Nanobody design against an ArsR family transcriptional regulator

The target is an ArsR family transcriptional regulator from the Bacteroidota/Chlorobiota group, a family of bacterial proteins that bind DNA and control genes. The chain shown may be one domain of it. The binder is a nanobody, a single antibody domain that contacts its target mainly through three loops, CDR1 to CDR3. All structures and outcomes here are computed, not measured.

Target sequence: MNLRIATEIGKCLSNKIRFQILEWLKEPEKHFPPHETLKHFNDGVCVTYIQEKTGLSQSTISTYLTNMEKCGLLISTRHGKWSYLKRNEATIKAFTEYLT

Starting binder sequence: QVQLVESGGGLVQAGGSLRLACIASGRTSSIKMMAWFRQAPGKEREFVAAIEWSSGETYYGESVKGRFTISRDNAKNTVYLQMNRLKPEDTAVYFCAAIVSERASPDYYVAKFFWGQGTQVTVSS

Residues are numbered sequentially along each chain, not by an antibody scheme. The target site has three parts: a loop running from Phe32 through Pro33, Pro34 and His35 to Glu36, with Lys39 nearby; a helix face with Thr48, Tyr49 and Glu52; and a strand region with Arg78, Lys81 and Trp82. In the starting model, the binder's CDR1 and CDR2 face the loop, while CDR3 reaches the helix and the strand region. Each variant below is compared with the working design, meaning the best one so far.

1. Can the Ser101→Leu, Tyr108→Trp variant out-bind the working design? Prediction: No, it falls well short, and the working design stays as it is. Both positions are in CDR3. Ser101 rests against the target's Trp82, and Tyr108 only grazes Arg78 and Lys81. The variant has no dependable modelled pose, so there are no new contacts to read. Two larger side chains may crowd this surface, but the swaps cannot be judged separately.

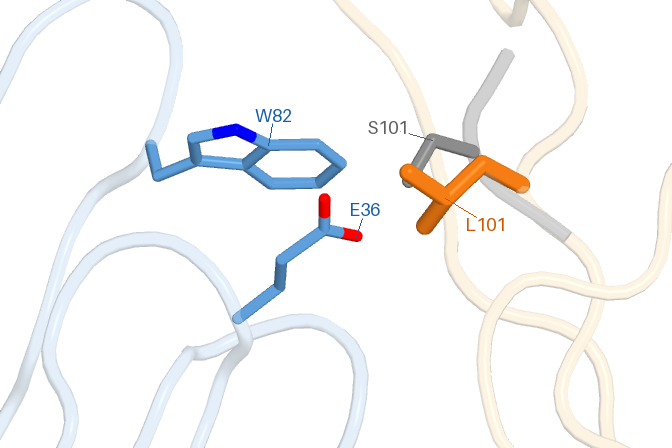
Close-up of Ser101→Leu, with the old side chain in gray, the new one in orange and target residues Glu36 and Trp82 in blue. Here and below, any dashes link polar atoms that lie close in one sampled model; the text goes by what most predictions agree on, which may be fewer bonds.

2. Does Ser101→Ala with Phe113→Tyr leave the binder's affinity intact? Prediction: No, affinity drops sharply, and the working design is kept. Both residues are in CDR3, with Ser101 against Trp82 and Phe113 against the target's Tyr49 and Glu52. Again the model settles on no reliable pose. The swaps are small: one removes a hydroxyl and the other adds one. The contacts do not show which matters.

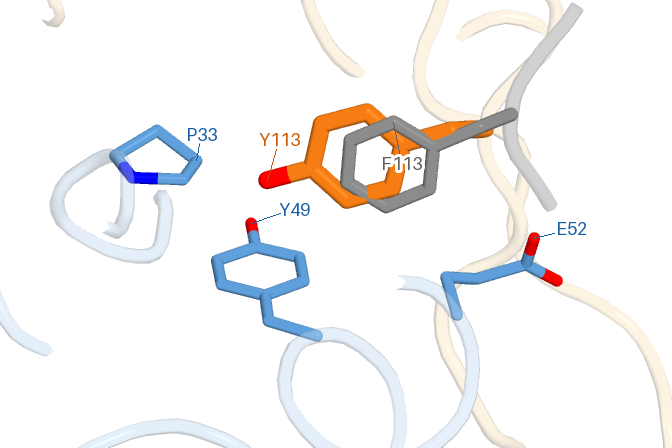
Close-up of Phe113→Tyr, with target residues Pro33, Tyr49 and Glu52.

3. Is it true that Glu52→Asp with Val110→Ile would leave binding to the target unaffected? Prediction: No, binding would rise, and both swaps are carried forward. Glu52, in CDR2, has a salt bridge with the target's Lys39 but also lies against Glu36, which is negative too. Asp52 keeps the salt bridge without that packing. In CDR3, Ile110 still covers Thr48, and the binder's Ile99 now also meets Pro33. Less crowding of like charges may help, though the two swaps are not separated.

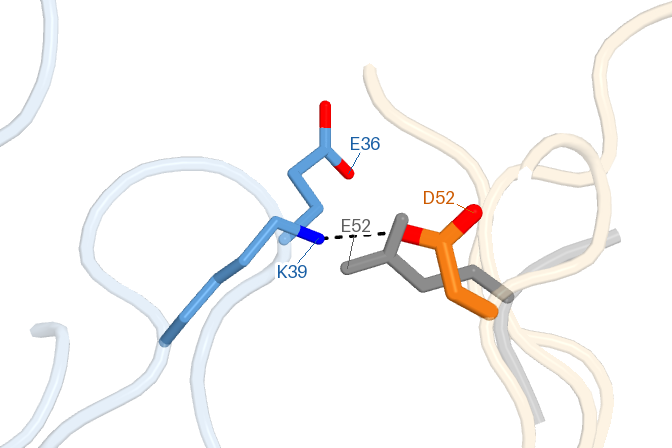
Close-up of Glu52→Asp, with target residues Glu36 and Lys39.

4. How does Ile110→Phe with Phe113→Leu change affinity for the target? Prediction: It probably lowers it by a large amount, so the working design stands. In CDR3, Ile110 packs against Thr48, while Phe113 covers Tyr49 and Glu52. The variant loses any trustworthy pose. Moving the aromatic ring from one position to the other may suit neither, but the pair cannot be untangled.

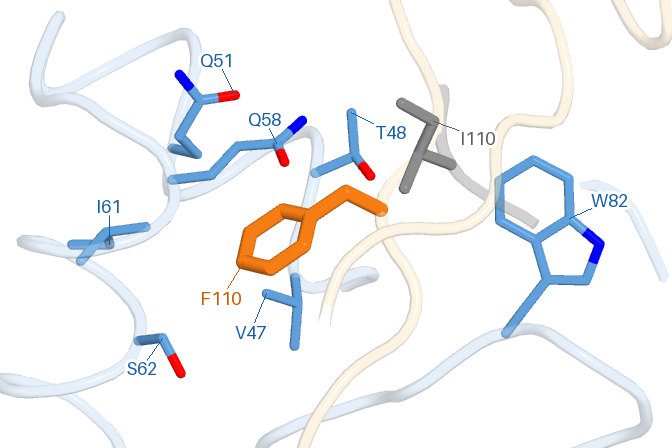
Close-up of Ile110→Phe, with target residues Val47, Thr48, Gln51, Gln58, Ile61, Ser62 and Trp82.

5. Can the Ser55→Asp variant out-bind the working design? Prediction: No, it falls far short, and the swap is dropped. Ser55 is in CDR2 and has no lasting contact with the target. The variant yields no confident placement, so the contacts do not explain the loss. A negative charge might have been expected to suit nearby Lys39, which shows that charge matching alone is a weak guide.

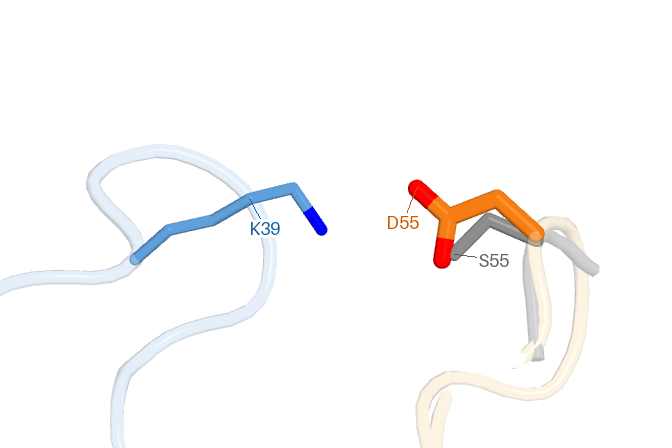
Close-up of Ser55→Asp laid onto the earlier design's pose, with target residue Lys39.

6. Does Pro106→Glu leave the binder's affinity intact? Prediction: No, affinity actually increases, and Glu106 joins the working design. This CDR3 residue bonds to the target's Lys81 through its backbone, and that hydrogen bond survives the swap. The new side chain itself makes no direct contact. Elsewhere, the binder's Phe113 gains Pro33, while Phe47 gives up His31. A negative charge in the neighborhood of Lys81 and Arg78 may be mildly favorable, but the contacts do not prove it.

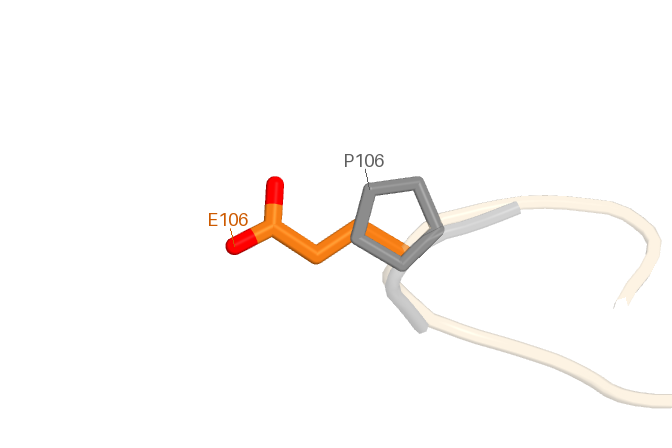
Close-up of Pro106→Glu, where no target residue is close enough to be drawn.

7. Is it true that Ser101→Pro with Ile110→Thr would leave binding to the target unaffected? Prediction: No, binding would drop steeply, and neither swap is kept. In the working design, Ser101 now hydrogen-bonds to the target's Glu36 as well as touching Trp82. Pro101 keeps only the Trp82 contact, having no hydroxyl to offer. Thr110 still meets Thr48. The salt bridge from Asp52 to Lys39 and the contact of Phe113 with Pro33 also vanish. The blame cannot be divided between the swaps.

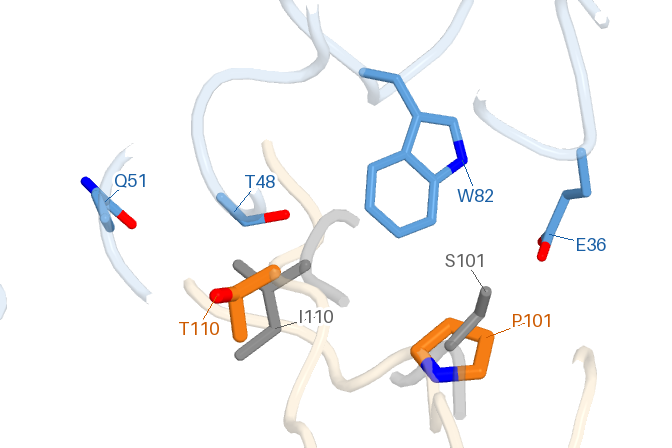
Close-up of Ser101→Pro and Ile110→Thr, with target residues Glu36, Thr48, Gln51 and Trp82.

8. How does Tyr109→Glu change affinity for the target? Prediction: It probably lowers it by a wide margin, and Tyr109 stays. This CDR3 residue pairs backbone to backbone with the target's Lys81 and lays its side chain on Lys81 and Trp82. Glu109 keeps all of these contacts, yet Ile99 and Phe113 both lose Pro33. Glu lacks the aromatic ring that suits Trp82, and its attraction to Lys81 apparently does not make up for that.

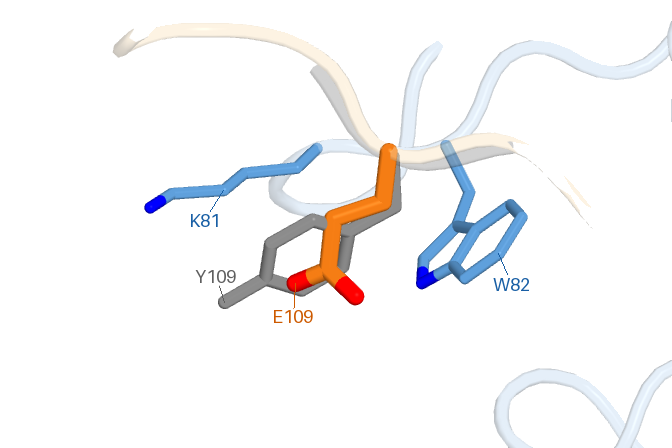
Close-up of Tyr109→Glu, with target residues Lys81 and Trp82.

9. Can the Ala104→Gly, Tyr109→Glu variant out-bind the working design? Prediction: No, it falls short, and the working design is unchanged. Ala104, in CDR3, has no steady contact with the target, and neither does Gly104. Glu109 again keeps the backbone pairing with Lys81 and the packing on Lys81 and Trp82. The missing aromatic ring remains the likeliest reason. The loss looks milder than with Tyr109→Glu alone, but the contacts do not say why.

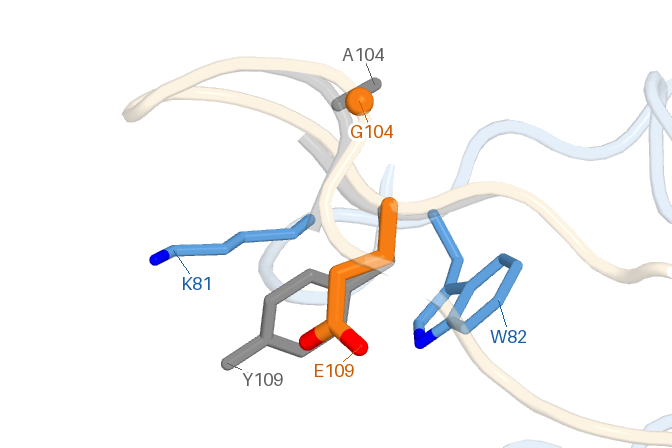
Close-up of Tyr109→Glu and Ala104→Gly, with target residues Lys81 and Trp82.

10. Does Glu57→Lys with Tyr109→Pro leave the binder's affinity intact? Prediction: No, affinity drops, and both swaps are discarded. Glu57, in CDR2, lies loosely near the target's Lys39, and Lys57 loses even that. Pro109 still touches Lys81 and Trp82 but gives up the backbone pairing with Lys81. The neighboring Asp107 also loses its backbone hydrogen bond to Arg78. Proline has no backbone N–H to donate, which may contribute, though the two swaps are tested only together.

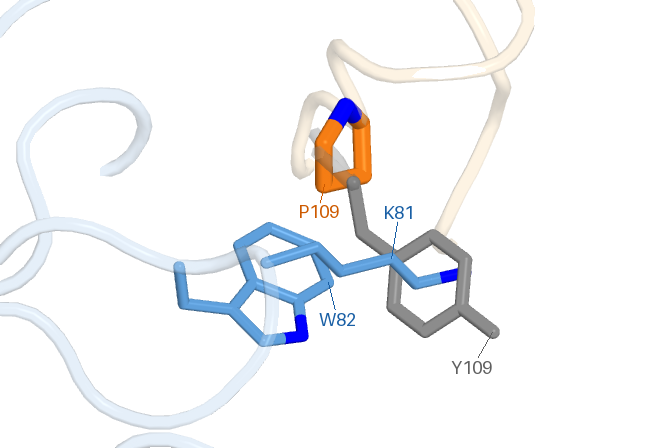
Close-up of Tyr109→Pro, with target residues Lys81 and Trp82.

11. Is it true that Asp107→Tyr would leave binding to the target unaffected? Prediction: No, binding would drop heavily, and Asp107 is retained. This CDR3 residue makes a backbone hydrogen bond to the target's Arg78, and Tyr107 makes it too. The listed contacts therefore do not account for the loss. One plausible reason is that the swap removes a negative charge close to positive Arg78.

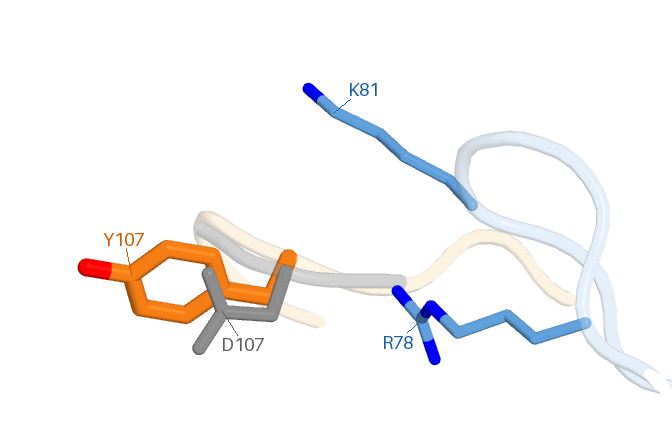
Close-up of Asp107→Tyr, with target residues Arg78 and Lys81.

12. How does Glu57→Ser change affinity for the target? Prediction: It probably lowers it, so Glu57 remains. In CDR2, Glu57 has only a light contact with the target's Lys39, and Ser57 has none. The binder's Phe47 picks up His31, which does not rescue the variant. Losing a negative charge near a lysine is the likely cost.

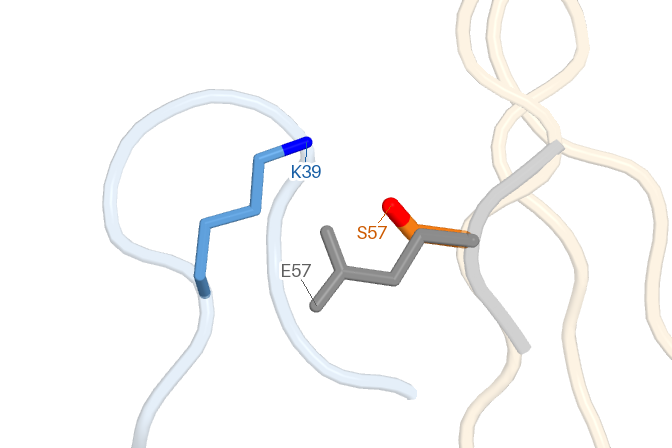
Close-up of Glu57→Ser, with target residue Lys39.

13. Can the Phe113→Met variant out-bind the working design? Prediction: No, it ties, and the working design keeps Phe113. In CDR3, Phe113 covers the target's Pro33, Tyr49 and Glu52. Met113 holds Pro33 and Glu52 but leaves Tyr49. Meanwhile, Ala50 gains Pro34 and Tyr59 gains Lys39. Met is also large and nonpolar, which may be why it can stand in for Phe here.

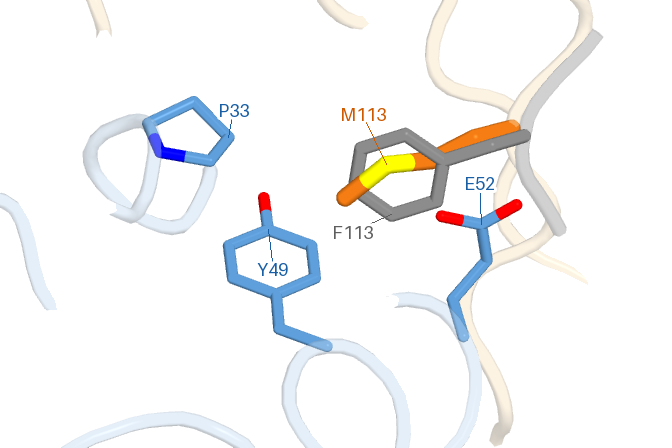
Close-up of Phe113→Met, with target residues Pro33, Tyr49 and Glu52.

14. Does Tyr109→Leu leave the binder's affinity intact? Prediction: No, affinity drops, and Tyr109 stays again. Leu109 preserves the backbone pairing with the target's Lys81 and still covers Lys81 and Trp82. Elsewhere, Phe47 loses its backbone pairing with Lys30 while gaining His31, and Ile99 and Phe113 both leave Pro33. Leu is greasy but not aromatic, so the ring of Tyr109 seems to matter beyond simple coverage.

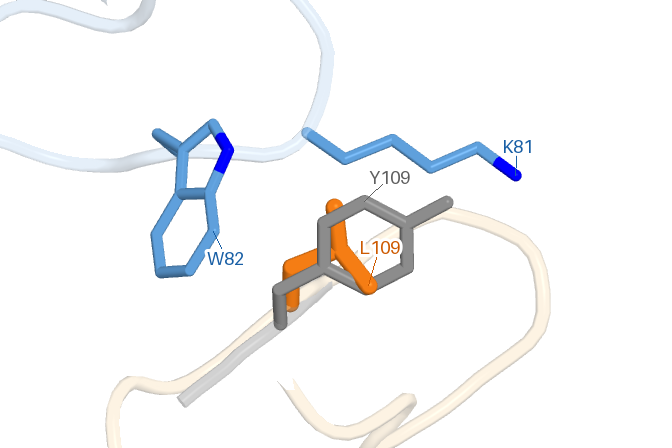
Close-up of Tyr109→Leu, with target residues Lys81 and Trp82.

15. Is it true that Lys32→Arg with Ser101→Lys would leave binding to the target unaffected? Prediction: No, binding would drop severely, and both swaps are rejected. In CDR1, Arg32 rests on the target's Glu36 just as Lys32 does. In CDR3, Lys101 keeps Trp82 but loses the hydrogen bond that Ser101 makes to Glu36. Phe113 also leaves Pro33. The lost serine hydroxyl is a reasonable suspect, though the pair is not separated.

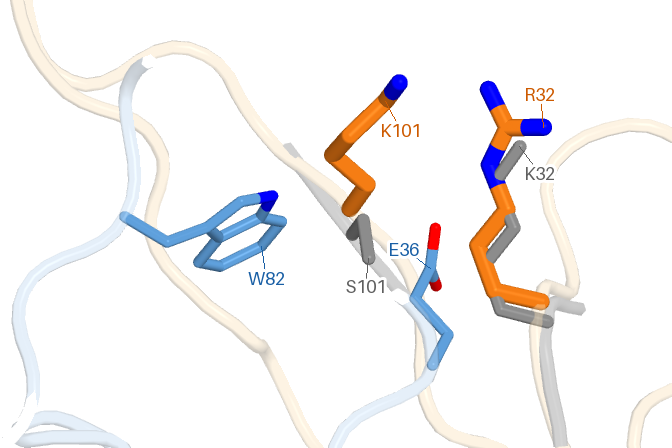
Close-up of Ser101→Lys and Lys32→Arg, with target residues Glu36 and Trp82.

16. How does Ala50→Val with Ile110→Thr change affinity for the target? Prediction: It probably raises it, and both swaps enter the working design. Ala50, in CDR2, only grazes the target's Pro33, whereas Val50 packs against both Pro33 and Pro34. In CDR3, Thr110 has just light contact with Thr48 and Trp82, less than Ile110 has with Thr48, and Ile99 loses Pro33. The larger nonpolar side chain at position 50 may outweigh these losses, but the swaps come as a pair.

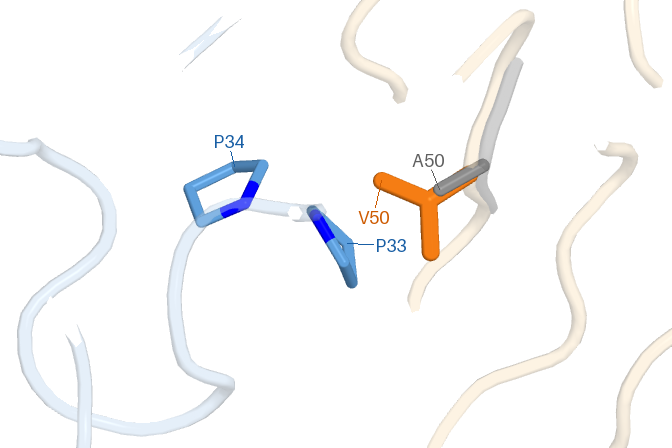
Close-up of Ala50→Val, with target residues Pro33 and Pro34.

17. Can the Tyr108→Glu, Tyr109→Glu variant out-bind the working design? Prediction: No, it falls far short, and the working design stands. In CDR3, Tyr108 now hydrogen-bonds to and packs on the target's Arg78, while Glu108 merely skims Arg78 and Lys81. Glu109 keeps its contacts with Lys81 and Trp82, and Thr110 gains packing on Thr48. Losing two aromatic rings probably costs more than the added negative charges return.

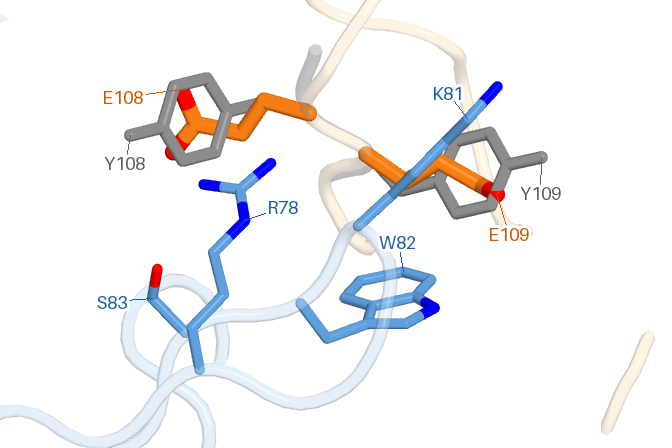
Close-up of Tyr109→Glu and Tyr108→Glu, with target residues Arg78, Lys81, Trp82 and Ser83.

The overall best is the working design after Ala50→Val and Ile110→Thr. It differs from the start by Ala50→Val, Glu52→Asp, Pro106→Glu and Val110→Thr, and its predicted binding is far better than the starting design's.

Final binder sequence: QVQLVESGGGLVQAGGSLRLACIASGRTSSIKMMAWFRQAPGKEREFVAVIDWSSGETYYGESVKGRFTISRDNAKNTVYLQMNRLKPEDTAVYFCAAIVSERASEDYYTAKFFWGQGTQVTVSS

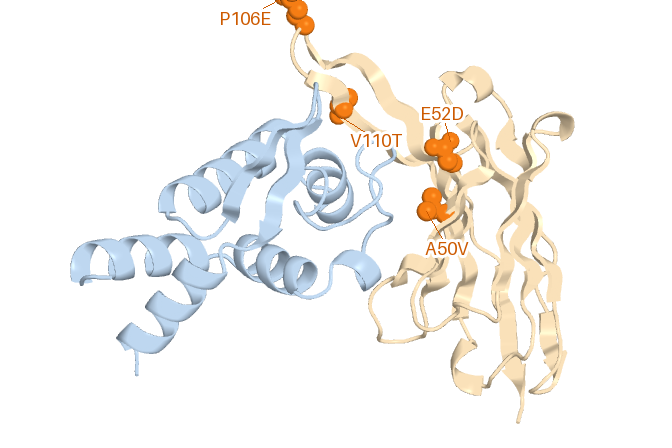
The whole final complex, with the target in pale blue, the binder in pale orange and the side chains that differ from the start as orange spheres.

What does this target want from a binder? The predictions favor an aromatic side chain at Tyr109, over the target's Lys81 and Trp82: Glu and Leu each lose alone, and Pro loses alongside another swap. They favor a small, hydroxyl-bearing Ser101 between Glu36 and Trp82. Leu, Ala, Pro and Lys all fare far worse there, though always with a second swap. Negative charge suits the surroundings of Lys39, supplied by Asp52 and Glu57, and Asp107 is best kept near Arg78. That is no license to add acids anywhere, as Ser55→Asp shows.

Near Pro33 and Pro34, a nonpolar side chain such as Val50 looks helpful. Position 113 accepts Phe or Met equally well, while Tyr and Leu fail only in pairs and remain unsettled. Position 110 is also open, since Ile and Thr each appear in improved pairs and Thr in a failed one. Glu106 is favored over Pro, for reasons the contacts leave unclear. Above all, the predictions advise against giving up the aromatic ring at 109 or the serine at 101 for the sake of extra charge or bulk.